The target was an Arc family DNA-binding protein from a Chloroflexota bacterium.

Target sequence: MTIQAIRLNLPDNLLRRLTETAEATQQSVDDVLLQTIRAGLPPNLERVPQRFHADLRWLNRLDDDTLRRVAASELDADKTVEYETLLEQNQRAQLTGDQNVRLNVLREEADLMMFRRAYAFALLKWRGNPNSESVVP

Starting minibinder sequence: MLSLEEILDLMEILFKGAIELYEKRKKAGKKNKKPYFYFEKEIKKLNKMFDFVAELLEEIREKER

Modelled complex:
């Protein structure tokens, strides 16, 4: 991991708020700033396979109602049955070459759906906590 | 009954859980040439947890209207 430095010119009122927050939480101003920046960015996709990133980043543009629909979505029922059937046949080593290709396609679709649902939840969490200033009691 | 904040935290946990489960399955698939059976029960459980959380979110949204 490479650390880079940048220089920011902060308005006095913003610097004061950062300094007060740092004192209240016994953190450095740098730590508070980094925490604030991370909270303002969408959930991190670094550990999600890169081939799914473009699809997931499109979810960033969706409103909360649509994100809830994505989070509640399921792989098509016919594809789910087909996937389970092919998995069972694979367990018994009974797949043809064409069926093995089909199984891999369905696995990729299922994985994408899993990540779409998961990322939709992460986005809803991120948006649902815009004022995560649970000040110290 | 889970609070809204607890439901929001659970959603983040599920996102990280999906990533971890995928990584475990891929690692097992590389070693054994049979990736289809690694963690399939856990994937089904994760999907049921997604369904549960989605239902809770809908219930909360309906109550706030």
């Amino acid at each position: 991991m490479t650390i880079q430095a940048i220089r920011l010119n902060l308005p006095d009122n913003l610097l004061r708020r950062l300094t007060e927050t740092a004192e209240a939480t016994q953190q450095s101003v740098d730590d508070v700033l980094l925490q604030t920046i991370r909270a303002g960015l969408p959930p991190n996709l670094e550990r999600v396979p890169q081939r799914f990133h473009a699809d997931l980043r499109w979810l960033n543009r969706l409103d909360d109602d649509t994100l809830r629909r994505v989070a509640a979505s399921e792989l098509d029922a016919d594809k789910t049955v087909e996937y389970e059937t092919l998995l069972e046949q694979n367990q018994r080593a009974q797949l043809t070459g064409d069926q093995n290709v089909r199984l891999n396609v369905l696995r990729e679709e299922a994985d994408l759906m899993m990540f779409r649902r998961a990322y939709a939840f992460a986005l809803l969490k991120w948006r649902g906590n815009p004022n995560s200033e649970s000040v110290v009691p | 009954m889970l609070s809204l904040e607890e439901i929001l935290d659970l959603m983040e946990i599920l996102f990280k859980g999906a990533i971890e489960l995928y990584e475990k399955r891929k690692k097992a698939g590389k070693k054994n040439k049979k990736p289809y059976f690694y963690f399939e029960k856990e994937i089904k459980k994760l999907n049921k947890m997604f369904d549960f959380v989605a239902e809770l979110l809908e219930e909360i949204r309906e109550k706030e209207r």

All structures and binding outcomes described here were computed rather than measured.

The first variant combined the binder mutations A18F and F37Y, and predicted binding was greatly reduced. In the starting design, A18 on helix 1 rested against the target's M114, while F37 on helix 2 lay against its L87. The variant could not be placed reliably on the target. A phenyl ring may have been too large for the space alanine occupied, but this pair alone could not separate the two effects. The starting design remained the incumbent.

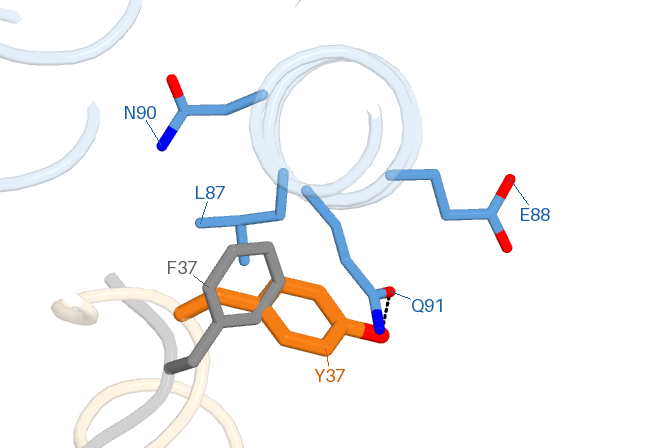
F37Y is shown with target residues L87, E88, N90 and Q91, with the old side chain in gray, the new one in orange and the target's residues in blue. Each close-up shows one of several predicted models, with close polar atoms joined by dashes; the text counts only contacts that most of the models share.

M11Y with Y22K was predicted to diminish binding sharply. The binder's M11 had touched the target's F121, L124 and K125, and Y22 had contacted target residues P49, D111 and F115 while hydrogen-bonding to R51. No dependable complex emerged, and the pair was discarded. Lysine probably could not replace the broad face of an aromatic ring, although a rigid tyrosine at position 11 may also have fitted poorly.

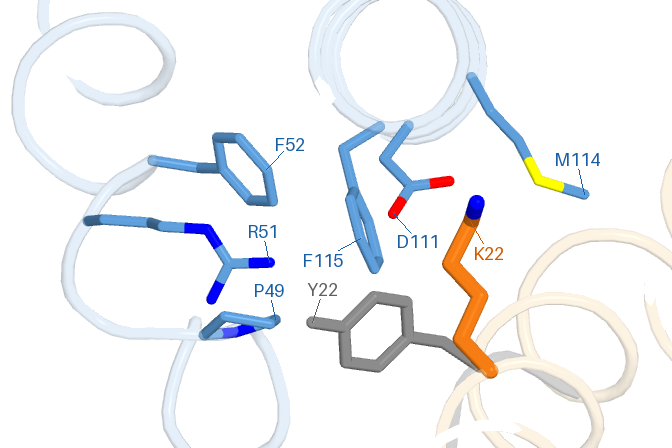
Y22K is shown among target residues including P49, R51, D111 and F115.

The next variant carried F15Y and A54I, and predicted binding improved. Tyrosine 15 preserved the phenylalanine's contacts with target residues V48, A118, Y119 and A122 and added a hydrogen bond to the backbone of N44. On helix 2, A54 had touched only the target's A72, whereas isoleucine also reached A71 and F121. Either the new hydrogen bond or the fuller nonpolar packing could explain the gain.

Elsewhere, binder L8 and L14 picked up contacts with target G128 and F121, respectively, binder L57 exchanged target F121 for R68, and binder M11 lost touch with target K125. Both mutations were carried forward in the new incumbent.

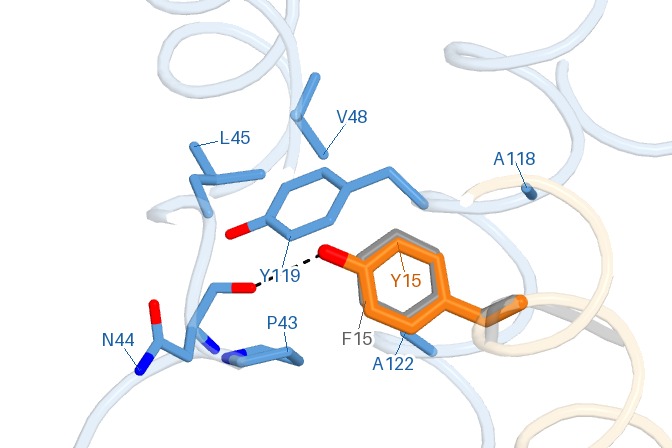
F15Y is shown with target residues including N44, V48, A118, Y119 and A122.

Introducing A18E and L46R together greatly reduced predicted binding. The binder's A18 and L46, one on each helix, had both leaned on the target's M114. The variant had no well-defined bound position and was set aside. Surrounding a methionine with charged groups probably imposed a cost for stripping them of water, though the share due to each mutation was unknown.

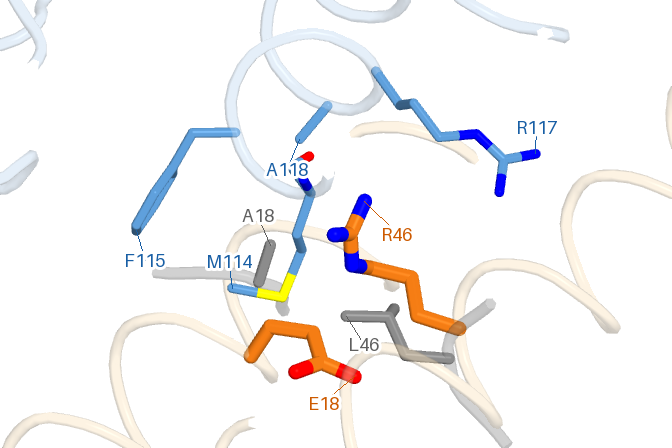
L46R and A18E are shown near target residues M114, F115, R117 and A118, with the variant laid onto the earlier design's pose.

Y15K alone was predicted to diminish binding severely. The incumbent's tyrosine had supplied both a ring against the target's V48, A118, Y119 and A122 and a hydrogen bond to its N44 backbone. With lysine, no reliable binding arrangement was found, which suggested that a slender, charged side chain was ill suited to this largely nonpolar site. Tyrosine stayed.

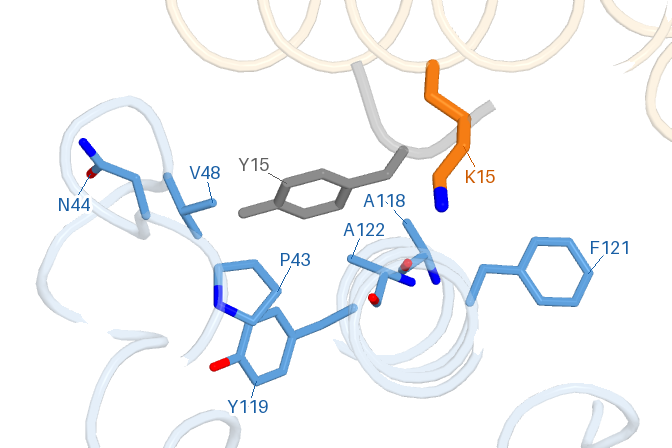
Y15K is superimposed on the earlier design's pose, beside target residues including N44, V48, Y119 and A122.

A variant pairing Y15G with E40I showed a large reduction in predicted binding. Glycine removed the whole side chain at position 15, and it generally favors helices poorly. Isoleucine removed the carboxylate of binder E40, a residue that had hydrogen-bonded to the target's Y83 and touched its L87. The modelled complex was too uncertain to show which loss mattered more, and neither mutation was kept.

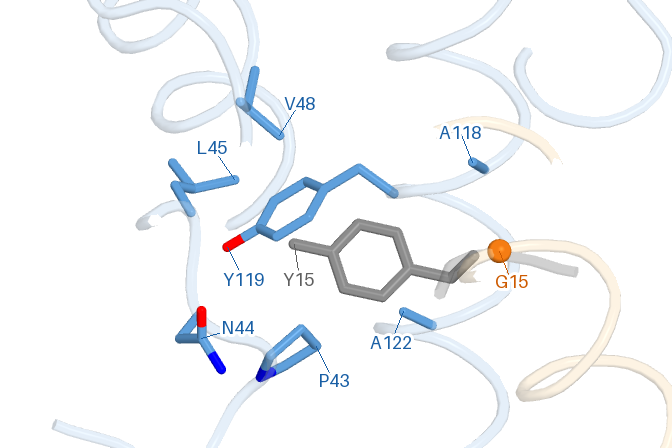
Y15G is shown with target residues including N44, V48, A118 and Y119.

With the single mutation E58F, predicted binding fell steeply. E58, on the binder's second helix, had formed a salt bridge with the target's R68. Although aromatic rings can stack against arginine, this variant yielded no trustworthy placement. Charge pairing seemed to matter here, and the incumbent retained its glutamate.

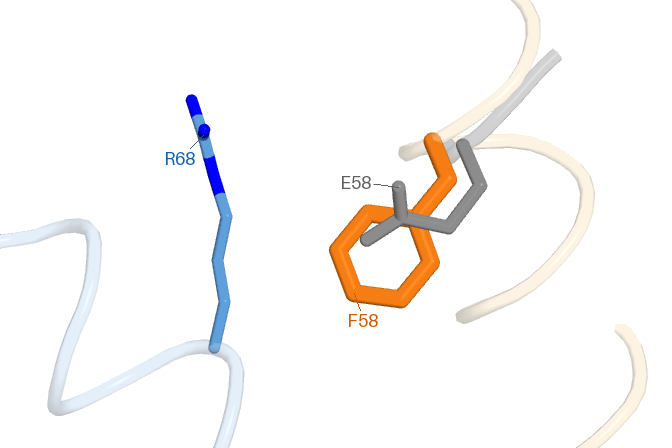
E58F is shown beside the target's R68.

F50M was predicted to boost binding. Methionine contacted the same target residues as phenylalanine had, R117, A118 and F121, so the identity of its neighbors did not explain the improvement. Its flexible, unbranched side chain may have conformed to that stretch of target helix more comfortably than a rigid ring. This variant became the incumbent, adding F50M to F15Y and A54I.

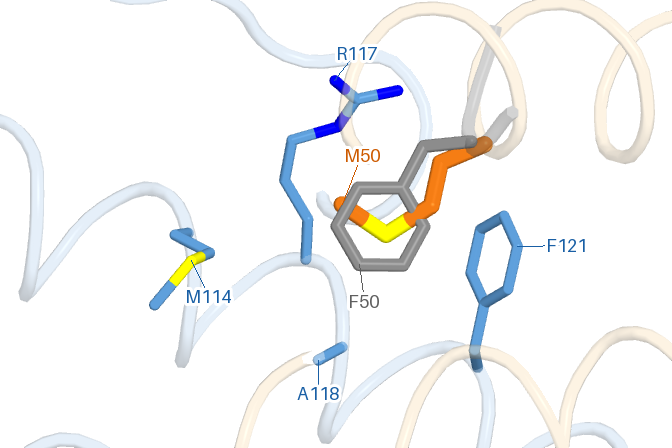
F50M is shown with target residues M114, R117, A118 and F121.

When I19S and I43V were made together, predicted binding was greatly reduced. Binder I19 had covered the target's R47 and V48, but serine reached only R47. Binder I43 had met the target's M114, whereas the shorter valine made no lasting contact. The salt bridge from binder E23 to target R47 also disappeared, as did the contact between binder L8 and target G128.

In exchange, binder Y36 gained a hydrogen bond to target R51 and a contact with R107, binder F37 reached target L103, and a close approach of like charges between binder R25 and target R107 was relieved. These changes apparently could not offset the trimming of two nonpolar side chains, and the incumbent stood.

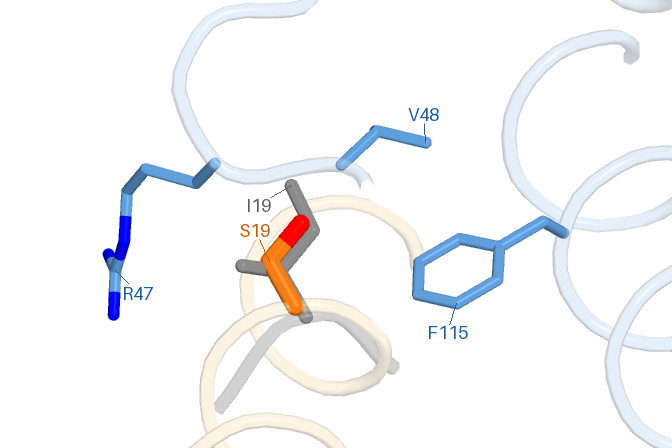
I19S is shown with target residues R47, V48 and F115.

The combination of E20D and D51E strongly diminished predicted binding. Binder E20 had only grazed the target's R47, while D51 had formed a salt bridge with target R117 close to the negatively charged E74. The variant could not be positioned with confidence and was dropped. Both mutations preserved charge, so geometry was a plausible cause: a longer side chain at position 51 might have paired less well with R117 or approached E74. A contribution from E20D could not be excluded.

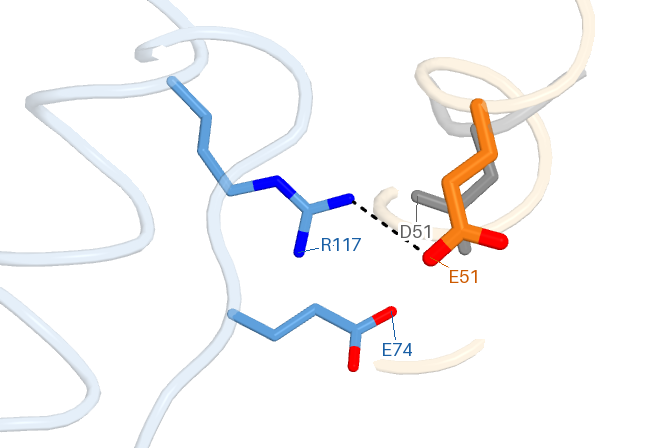
D51E is shown with the target's E74 and R117.

F37Y was then tried alone, and predicted binding was essentially unchanged. Tyrosine maintained the ring's contacts with target L87 and Q91 and added E88 without evident benefit, so phenylalanine was retained. This tolerance pointed to A18F as the likelier source of the first variant's loss, although the rest of the binder had changed in the meantime.

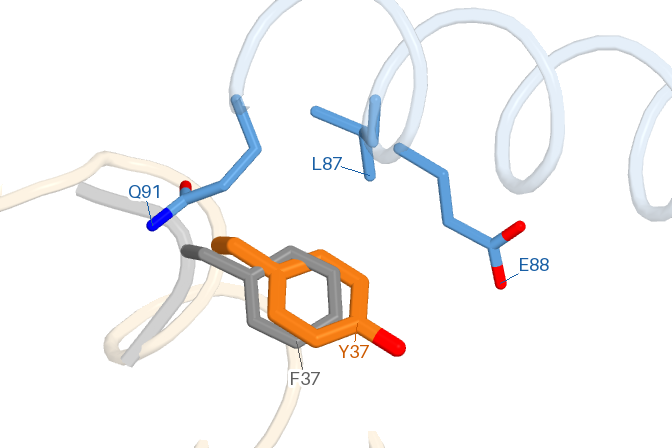
F37Y is shown beside target residues L87, E88 and Q91.

K63R made no appreciable difference to predicted binding. Neither lysine nor arginine at this position, near the end of the binder's second helix, engaged the target consistently. Exchanging one positive side chain for another offered little to gain, and the mutation was not adopted.

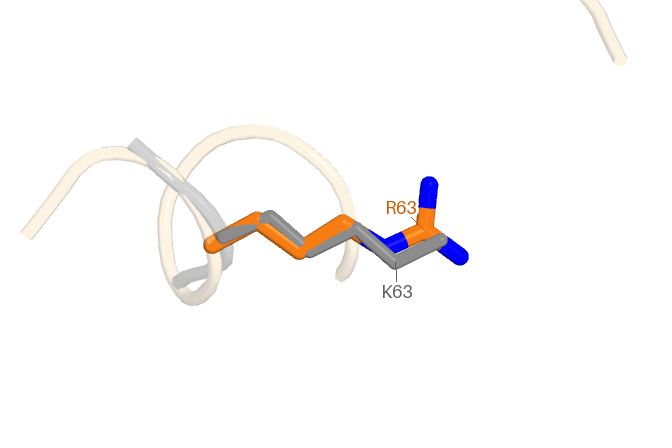
K63R is shown with no target residue near enough to be drawn.

Predicted binding also held level with E12Y. In the incumbent, E12 on helix 1 lay against the target's K125, and tyrosine kept that contact while extending to A122. The added packing may have balanced the loss of a favorable charge, or the position may simply have contributed little. Glutamate remained in place.

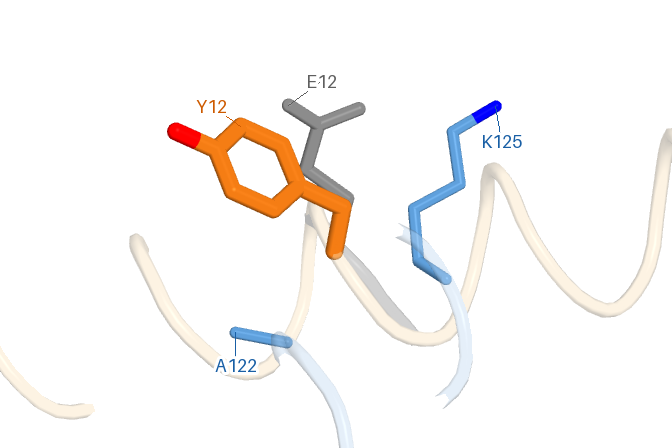
E12Y is shown with the target's A122 and K125.

The F39V variant had improved predicted binding. Neither side chain at this helix 2 position made a persistent contact with the target, so the effect was presumably indirect. Nearby, binder Y36 gained a hydrogen bond to target R107, and binder F37 lost its contact with target L87. The smaller residue may have let this part of the helix settle differently, though the contacts did not establish a cause. F39V was carried forward in the new incumbent.

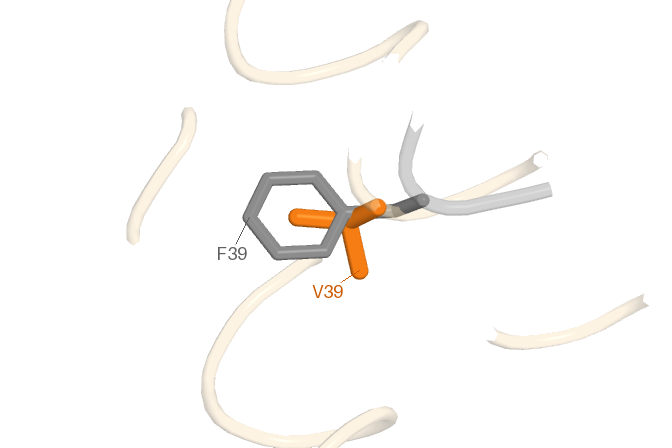
F39V is shown on the binder, with no target residue close enough to appear.

L14Y reduced predicted binding. Both leucine and tyrosine at this helix 1 position touched the target's F121, leaving no obvious lost contact to account for the result. The larger ring may have fitted less well, or its hydroxyl may have lacked a partner in nonpolar surroundings. The incumbent kept leucine.

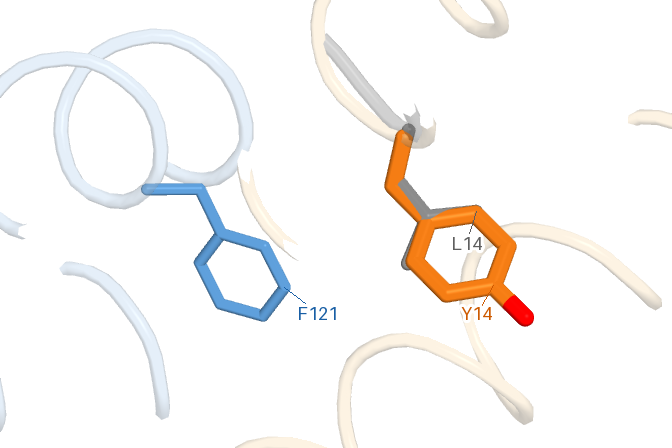
L14Y is shown beside the target's F121.

With G17E, predicted binding stayed about the same. Neither residue at this helix 1 position had a stable partner on the target. Glutamate usually favors a helix more than glycine does, but no advantage was apparent here, and the mutation was left out.

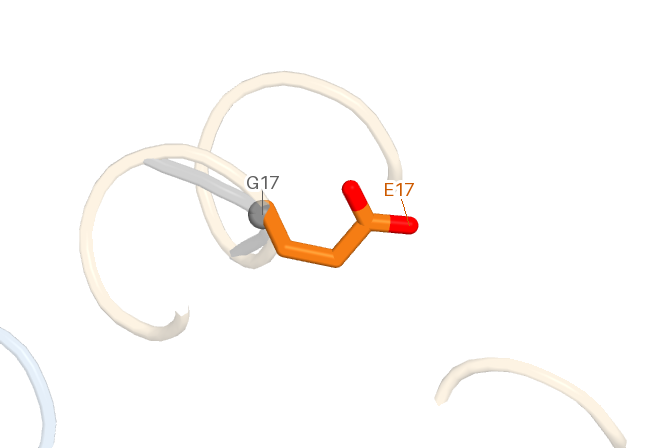
G17E is shown without target residues, as none lies close enough to be drawn.

E20S left predicted binding effectively unchanged. Serine, like glutamate, only brushed the target's R47, suggesting that the negative charge at binder position 20 contributed little. A distant salt bridge between binder R61 and target D65 was lost without a clear penalty. The incumbent was retained.

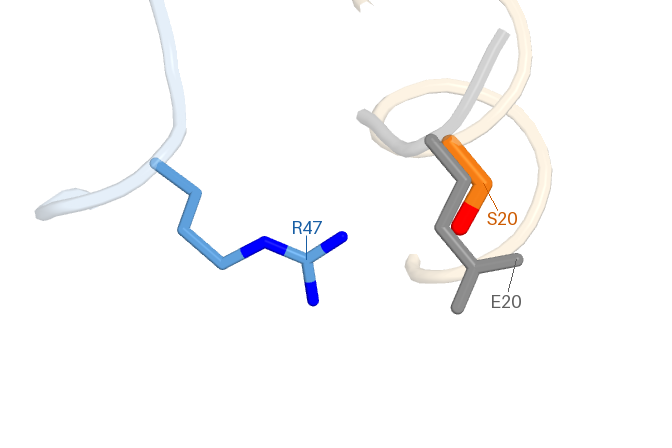
E20S is shown near the target's R47.

The best design overall therefore carried F15Y, F39V, F50M and A54I, and its predicted binding was greatly improved over that of the starting design.

Final minibinder sequence: MLSLEEILDLMEILYKGAIELYEKRKKAGKKNKKPYFYVEKEIKKLNKMMDFVIELLEEIREKER

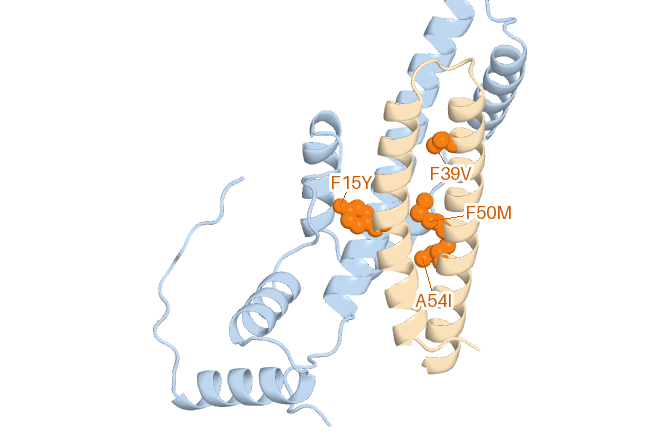
The whole final complex is shown with the target in pale blue, the binder in pale orange and the side chains that differ from the start as orange spheres.

The predictions favored a binder that covered the target's nonpolar surface around M114, F115, A118 and F121 with closely fitted side chains. On binder helix 1, this meant tyrosine at position 15, combining packing with a hydrogen bond to the target's N44 backbone, and leucine rather than tyrosine at 14. A small A18, a nonpolar I19 and an aromatic Y22 also appeared preferable, although they were changed only in pairs. On helix 2, the preference was for flexible methionine at 50, with paired mutations supporting isoleucine at 43 and 54 and leucine at 46. Valine was favored over phenylalanine at 39, away from direct contact.

Around this core, the predictions favored keeping binder E58 opposite target R68 and, less certainly, binder D51 opposite target R117. Binder positions 12, 17, 20, 37 and 63 each tolerated a substitution without benefit. The changes to avoid, as modelled, were placing charges against the nonpolar surface, adding bulky rings at binder positions 14 or probably 18, trimming the side chains that covered the target's V48 and M114, and removing the glutamate that paired with its R68.